# Mutating a minibinder against an Aquimarina nucleotidyltransferase family protein

The target is a nucleotidyltransferase family protein from Aquimarina.

Target sequence: MMMLIGRVFMSNQSTNTIAHLILAAGSSSRMEVPKQLLPWGQTTLIGHAIQQSFSCKRVDTFVVLGANFDLISEEVNSFSVSVIHNTDWQKGMGGSISLGVEKISGYDPLYEAVLISLVDQPLLDASHLSLIIDKYCDTKAPIVVSGFEGKNGVPAIFSKVMFDELRSLQDDYGARYIIKNNLPNIVAVNAGDKAKDIDTKKEYEELINKEFQE

Starting binder sequence: MSKKKEKFLISLLAFLAKKSKSKFARRFFRRLLARAKKKVKDGTLTEKSFDFYLELAFEAYLFFKSSKQ

Backbone model:
């Protein structure tokens, strides 16, 4: 362990240079059932997100949990992932991002970038995540985003030069706030219609029936 | 934790896992049943977690039932 004035670094023994933060801290208030635990094929939405992360090269997987922590962590514990508990999840997504980036910033050597994604976009799979990762590796752009219907958002990679800005996110400010403030520094990957999210029961039913019609 | 409460929870979840008309509902309750069984076996099912499992089972039942309207 290398000691620097008042600081202890976590040793990063992985050869992976990108930390993947899967944001899963929300309460799913519009659905009555935790969306993280909704079925998706033979697994759950959160299990699917983790499996897609594991299928990518160059990433170490971190999951940020909050609401329903005990129940959801039992699902997550069947995987070999790092879990970050946001006890202040009610204050908004910005806190989940800032806490996640604070955690990964404690590693030595430091991760070169962070990939941020959500559990409620199940069609943005390992194929799409790999395109984002490859684009970052090819361009070394400060920010690589997913583009959909004229909007830029997650999944997105942020170079380590963006870590201080990410750590300073407050409350309801999400990744899109930083993306909007850094437009000259972004490169986009087209997400197409795969960027659909699940916020309501109707949206879940439409996607699950389309993807798993039997 | 009361053995009556444990048996009720397991029986309820087993019923929902088997008899729900939606295959997605059956998968959801199968996973919940497996967790509840483990907590009963391990002696870690608390009164608070029992209440939480009951509430979740009820909300999930309504969630999957109302999808057929």
């Amino acid at each position: 362990m290398m000691m620097l004035i008042g600081r202890v670094f976590m040793s990063n023994q992985s050869t992976n240079t990108i930390a993947h933060l899967i944001l899963a801290a929300g309460s799913s208030s519009r659905m009555e059932v935790p969306k993280q635990l909704l079925p998706w094929g033979q697994t759950t939405l959160i299990g699917h997100a983790i499996q897609q992360s594991f299928s990518c090269k160059r990433v170490d997987t971190f999951v940020v949990l909050g609401a329903n922590f005990d129940l959801i962590s039992e699902e997550v514990n069947s995987f070999s992932v790092s879990v970050i508990h946001n006890t202040d999840w009610q204050k908004g997504m910005g806190g989940s991002i800032s806490l996640g980036v604070e955690k990964i910033s404690g590693y030595d050597p430091l991760y070169e970038a962070v990939l941020i994604s959500l559990v409620d976009q199940p069609l943005l799979d390992a194929s799409h995540l790999s395109l984002i990762i490859d684009k970052y590796c090819d361009t070394k752009a400060p920010i690589v985003v997913s583009g959909f219907e004229g909007k830029n958002g997650v999944p997105a990679i942020f170079s380590k030069v963006m870590f201080d800005e990410l750590r300073s996110l407050q409350d309801d400010y999400g990744a899109r706030y930083i993306i909007k403030n850094n437009l000259p520094n972004i490169v986009a990957v087209n997400a197409g219609d795969k960027a659909k999210d699940i916020d309501t029961k109707k949206e879940y039913e439409e996607l699950i029936n389309k993807e798993f019609q039997e | 934790m009361s053995k009556k409460k444990e048996k009720f929870l397991i029986s309820l979840l087993a019923f929902l896992a088997k008899k729900s008309k939606s295959k997605f509902a059956r998968r959801f309750f199968r996973r919940l049943l497996a967790r509840a069984k483990k907590k009963v076996k391990d002696g870690t099912l608390t009164e608070k977690s029992f209440d939480f499992y009951l509430e979740l089972a009820f909300e999930a039942y309504l969630f999957f039932k109302s999808s057929k309207q």

All structures and outcomes here are computed predictions rather than measurements, so real binding may differ.

1. Problem: The starting binder is our first reference. Its Phe64, in helix 3, grazes target Leu38 and Pro39. If you try Phe64Tyr, what do you anticipate? Solution: A decline in predicted binding. The candidate has no reliable pose, but the added hydroxyl may be a poor match for this nonpolar patch.

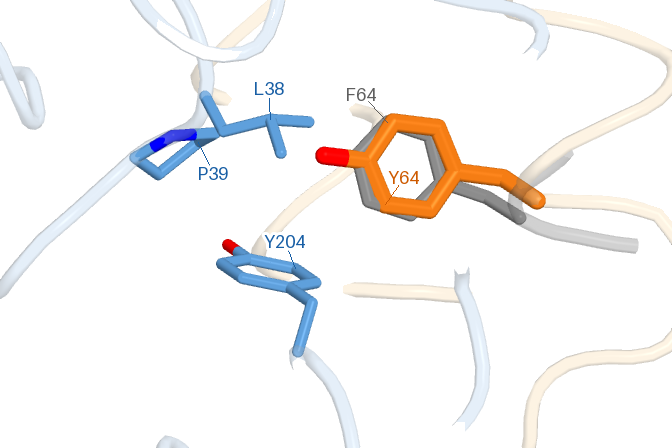
Phe64Tyr near target Leu38, Pro39 and Tyr204, with the old side chain gray, the new one orange and target residues blue. Here and below, any dashes link polar atoms that lie close in one sampled model; a bond that most other predictions lack is treated as absent in the text.

2. Problem: Binder Phe28, in helix 2, rests on target Val33, Leu37 and Pro39. In helix 3, Tyr53 skims target Leu71 and Glu74, and Glu59 lies near the target's like-charged Glu32. Do Phe28Leu, Tyr53Phe and Glu59Phe together bring stronger binding than the reference? Solution: No, predicted binding weakens. Placement on the target becomes uncertain, so the contacts cannot show which mutation is responsible.

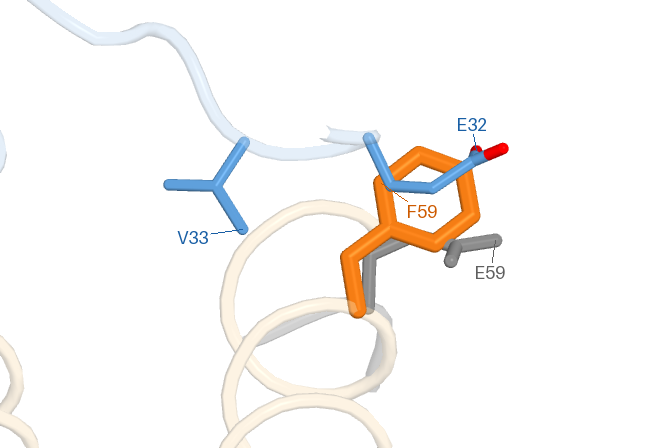
Glu59Phe, overlaid on the reference pose, with target Glu32 and Val33.

3. Problem: Binder Phe63, in helix 3, nestles among target Met31, Val33, Leu38, Lys201 and Tyr204, with a backbone hydrogen bond to Lys201. Would the Phe63Leu candidate bind more weakly or more strongly? Solution: Far more weakly, the prediction says, and no dependable pose emerges. Leucine is hydrophobic too, but probably cannot fill this pocket as the broad ring does.

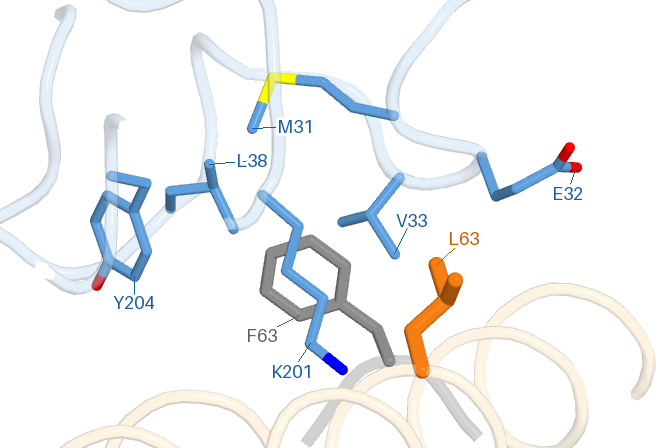
Phe63Leu, overlaid on the reference pose, with target Met31, Glu32, Val33, Leu38, Lys201 and Tyr204.

4. Problem: Binder Phe28 covers target Val33, Leu37 and Pro39, while binder Tyr53 just reaches target Leu71 and Glu74. Does Phe28Leu with Tyr53Ile improve binding, or is it a liability? Solution: It is a large predicted liability, leaving the binding mode unresolved. Both candidates with Leu28 lose, which suggests that the ring matters, though neither isolates that mutation.

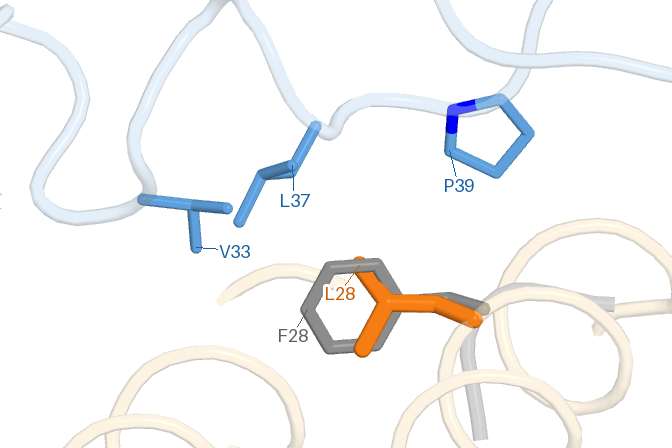
Phe28Leu with target Val33, Leu37 and Pro39.

5. Problem: Binder Leu56, in helix 3, lightly touches target Pro34 and Leu71. What would you expect Leu56Ile to do to binding, if anything? Solution: It is expected to weaken it. There is no trustworthy pose to inspect, but isoleucine branches closer to the backbone and may sit less comfortably in this helix.

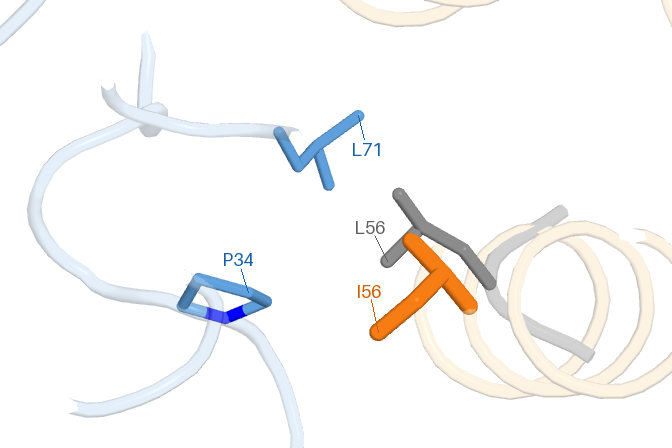
Leu56Ile with target Pro34 and Leu71.

6. Problem: In binder helix 3, Leu56 brushes target Pro34 and Leu71, and Leu62 brushes target Lys201. How do you rate Leu56Arg with Leu62Tyr? Solution: Very harmful to predicted binding, with no convincing docked arrangement. A charge beside nonpolar target residues may be costly, although Tyr62 could contribute too.

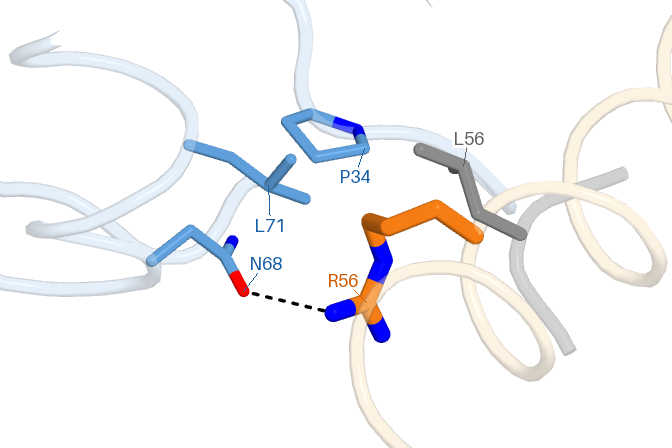
Leu56Arg with target Pro34, Asn68 and Leu71.

7. Problem: Binder Phe24, in helix 2, lies against target Pro39 and Ile208. If you try Phe24Trp, what outcome do you anticipate? Solution: An improvement in predicted binding. Tryptophan keeps those contacts, reaches target Gly41 and Phe212, and hydrogen-bonds to target Asn209. Its larger ring probably covers the patch more fully while offering an NH donor that phenylalanine lacks. This candidate becomes the reference.

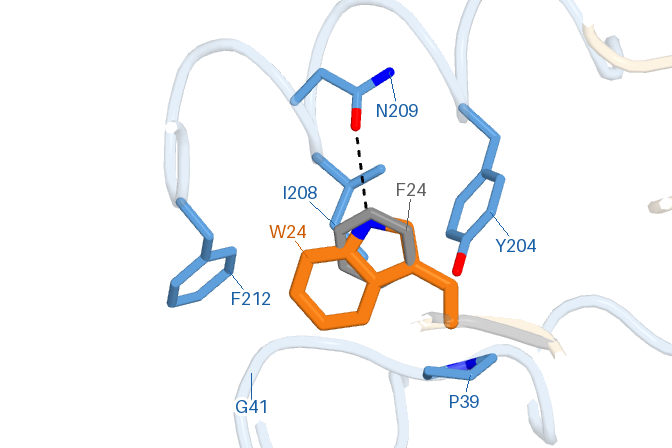
Phe24Trp with target Pro39, Gly41, Tyr204, Ile208, Asn209 and Phe212.

8. Problem: In binder helix 2, Arg27 hydrogen-bonds to the backbone of target Gly41, and Phe28 meets target Val33, Leu37 and Pro39. Do Arg27Thr and Phe28Tyr bring stronger binding? Solution: No, modelled binding weakens greatly. Thr27 touches target Pro39 but loses the hydrogen bond, presumably because it is too short. Tyr28 keeps target Leu37 and Pro39 but loses Val33. Either loss could matter.

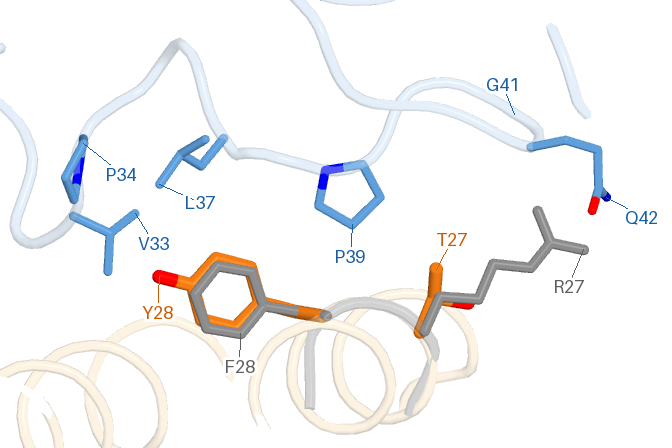
Arg27Thr and Phe28Tyr with target Val33, Pro34, Leu37, Pro39, Gly41 and Gln42.

9. Problem: Binder Phe63 occupies the pocket of target Met31, Val33, Leu38, Lys201 and Tyr204, while neighboring Phe64 grazes target Leu38, Pro39 and Tyr204. Would Phe63Asn with Phe64Leu make binding weaker or stronger? Solution: Much weaker, by prediction, and without a settled pose. Small, polar asparagine probably suits this greasy pocket poorly, in keeping with candidate 3, though Leu64 may share the blame.

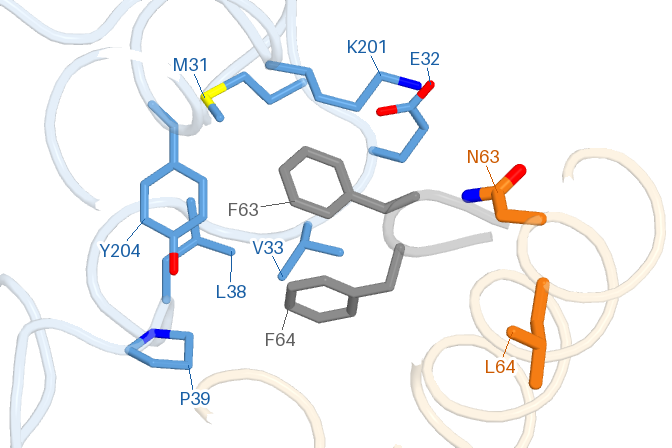
Phe63Asn and Phe64Leu, overlaid on the reference pose, with target Met31, Glu32, Val33, Leu38, Pro39, Lys201 and Tyr204.

10. Problem: In helix 3 of the reference, Phe52 has no consistent target contact, and Glu59 lies against target Glu32. Does Phe52His with Glu59Gln improve binding, or is it a liability? Solution: It greatly improves predicted binding. His52 meets target Leu71, and Gln59 touches target Glu32 and Val33. Binder Tyr53 and Leu56 also gain packing against target Glu74 and Leu37, respectively. Glutamine plausibly relieves charge repulsion while staying polar, unlike the phenylalanine in candidate 2, but its effect cannot be separated from that of His52. Both mutations join the reference.

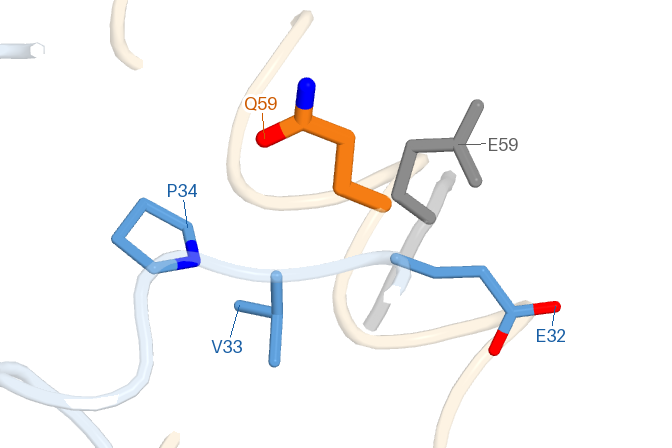
Glu59Gln with target Glu32, Val33 and Pro34.

11. Problem: Binder Arg35, in helix 2, forms salt bridges with target Glu74 and Glu75 and hydrogen-bonds to the backbone of target Leu71. Ala60, in binder helix 3, just reaches target Val33. What would you expect from Arg35Asp with Ala60Pro? Solution: A steep fall in predicted binding, with no reliable placement. Aspartate probably repels the acidic patch, and proline may disrupt the helix. Either could be enough.

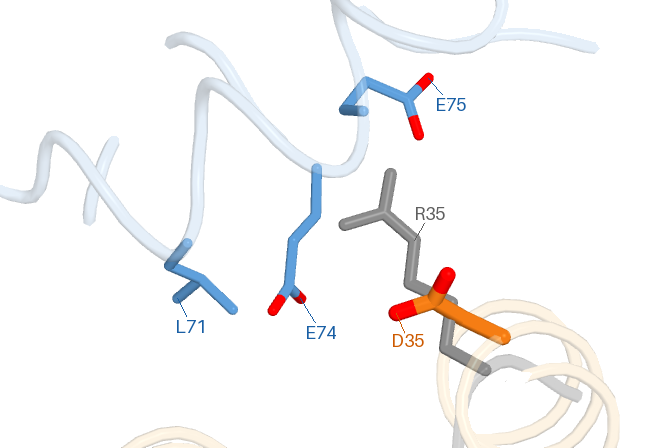
Arg35Asp with target Leu71, Glu74 and Glu75.

12. Problem: Binder Lys23, in helix 2, skims target Phe212. In helix 3, Leu62 grazes target Glu32, and Phe64 lightly touches target Leu38, Pro39, Lys201 and Tyr204. How do you rate Lys23Arg, Leu62Glu and Phe64Trp together? Solution: Beneficial, as modelled. Arg23 hydrogen-bonds to the backbone of target Phe212 and forms a salt bridge with target Glu214. Trp64 settles against target Leu38 and Pro39, while Glu62 still only grazes Glu32. Arginine's reach and tryptophan's broad face are plausible causes, though neither is tested alone. All three mutations enter the reference.

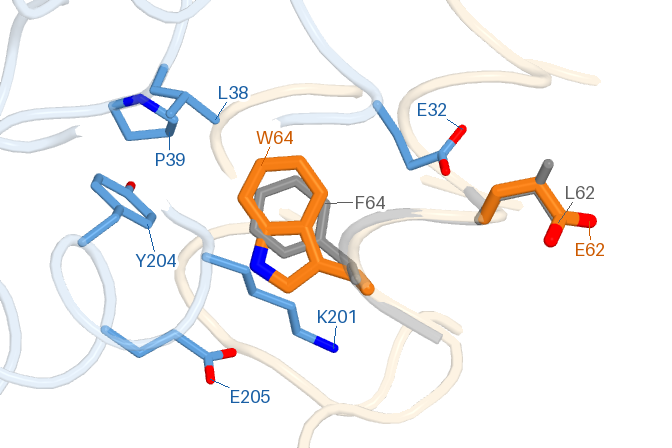
Phe64Trp and Leu62Glu with target Glu32, Leu38, Pro39, Lys201, Tyr204 and Glu205.

13. Problem: Binder Lys39, in helix 2, forms a salt bridge with target Glu74. In helix 3, Tyr53 rests on target Leu71 and Glu74 and hydrogen-bonds to the latter, while Tyr61 has no lasting target contact. If you try Lys39Arg, Tyr53Phe and Tyr61His, what do you anticipate? Solution: A decline in computed binding. Arg39 keeps the salt bridge and His61 stays unengaged, but Phe53 retains only target Leu71. Binder Lys48 also loses its salt bridge to target Asp70. The missing tyrosine hydroxyl is a reasonable suspect.

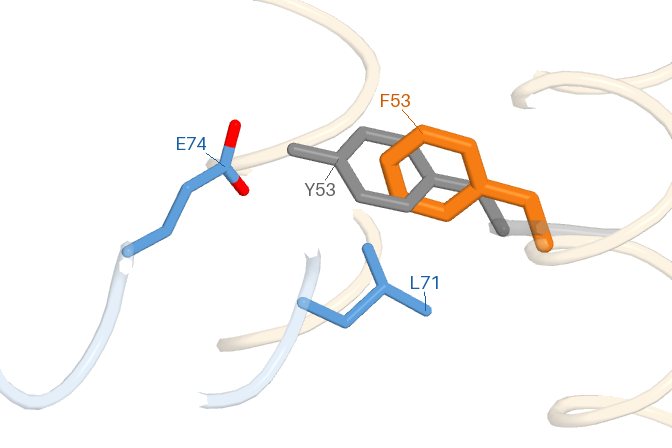
Tyr53Phe with target Leu71 and Glu74.

14. Problem: Binder Phe28 sits on target Val33, Leu37 and Pro39, and Ser67, in a binder loop, hydrogen-bonds to target Lys201 and Glu205. Do Phe28Tyr and Ser67Pro bring stronger binding? Solution: No, predicted binding weakens. Tyr28 keeps the same partners and binder Arg27 gains contact with target Pro39, but Pro67 merely brushes Lys201. Binder Ser66 loses its hydrogen bond to target Lys201, and binder Tyr53 its packing against target Glu74. The lost loop hydrogen bonds may explain the decline, although Tyr28 is not cleared.

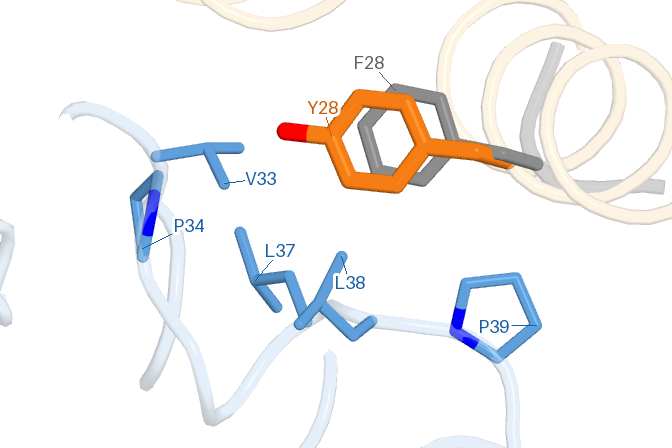
Phe28Tyr with target Val33, Pro34, Leu37, Leu38 and Pro39.

15. Problem: Binder Arg35 now lies against target Glu74 and Glu75, with a salt bridge to Glu75. Binder Tyr53 touches target Leu71 and hydrogen-bonds to Glu74. Would Arg35Lys with Tyr53Phe make binding weaker or stronger? Solution: Weaker, according to the prediction. Lys35 preserves the salt bridge and Phe53 still meets Leu71, but both lose target Glu74, which probably contributes to the decline.

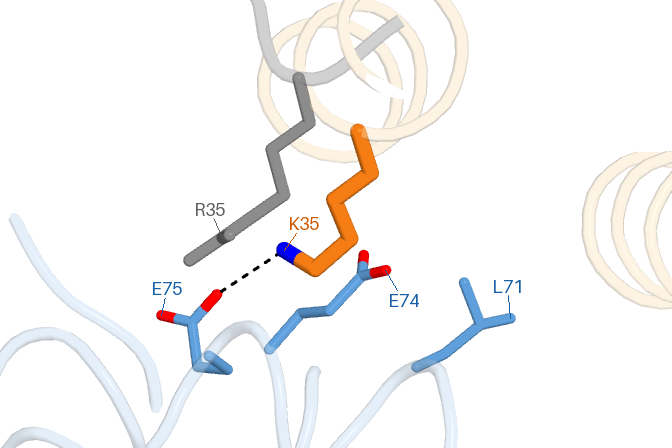
Arg35Lys with target Leu71, Glu74 and Glu75.

16. Problem: Binder Arg35 contacts target Glu74 and Glu75, binder Tyr53 contacts target Leu71 and Glu74, and Asp42, in binder helix 2, has no regular target partner. Does combining Arg35Lys, Asp42Asn and Tyr53Phe improve binding, or is it a liability? Solution: It is a predicted liability. Lys35 keeps both glutamate contacts, Asn42 remains unengaged, and binder His52 gains packing and a hydrogen bond with target Asn68. However, Phe53 loses target Glu74, and binder Lys48 loses its salt bridge to target Asp70. Suspicion again falls on the missing hydroxyl, though Tyr53Phe is never tried alone.

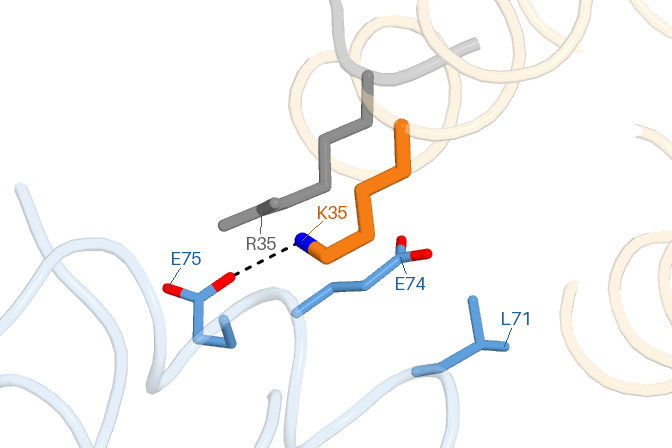
Arg35Lys with target Leu71, Glu74 and Glu75.

The best design is candidate 12, which is predicted to bind far better than the start. It carries Lys23Arg, Phe24Trp, Phe52His, Glu59Gln, Leu62Glu and Phe64Trp.

Final binder sequence: MSKKKEKFLISLLAFLAKKSKSRWARRFFRRLLARAKKKVKDGTLTEKSFDHYLELAFQAYEFWKSSKQ

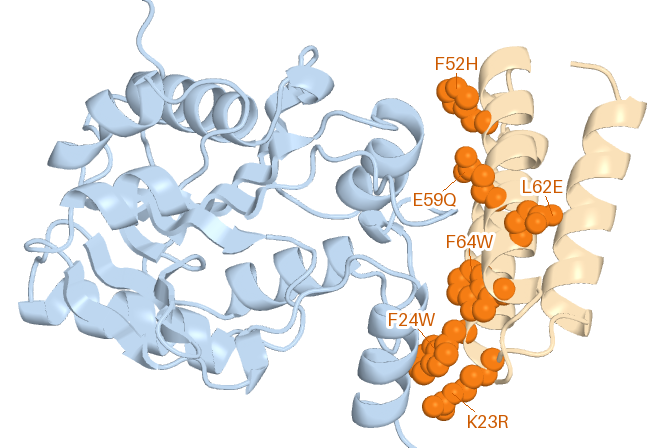
The whole final complex, with the target pale blue, the binder pale orange and side chains that differ from the start as orange spheres.

The predictions favor a binder that lays aromatic rings over the target's nonpolar surface around Val33, Leu37, Leu38 and Pro39. Single mutations support binder Trp24 and Phe63, while the case for Phe28 and Trp64 rests on combinations. Leucine is preferred to isoleucine at binder position 56.

Around this core, the favored design answers the target's acidic residues with positive charges at binder positions 23, 31, 35, 39 and 48, and with the hydroxyl of Tyr53. It places neutral Gln59 beside target Glu32 and His52 against target Leu71, and keeps the hydrogen bonds from binder Arg27, Ser66 and Ser67.

In the binder, the predictions argue against shrinking Phe63 or putting tyrosine at 64. Less certainly, since these mutations come in groups, they also discourage replacing Phe28 or Tyr53, shortening Arg27, and placing an acid at 35, arginine at 56, or proline at 60 or 67.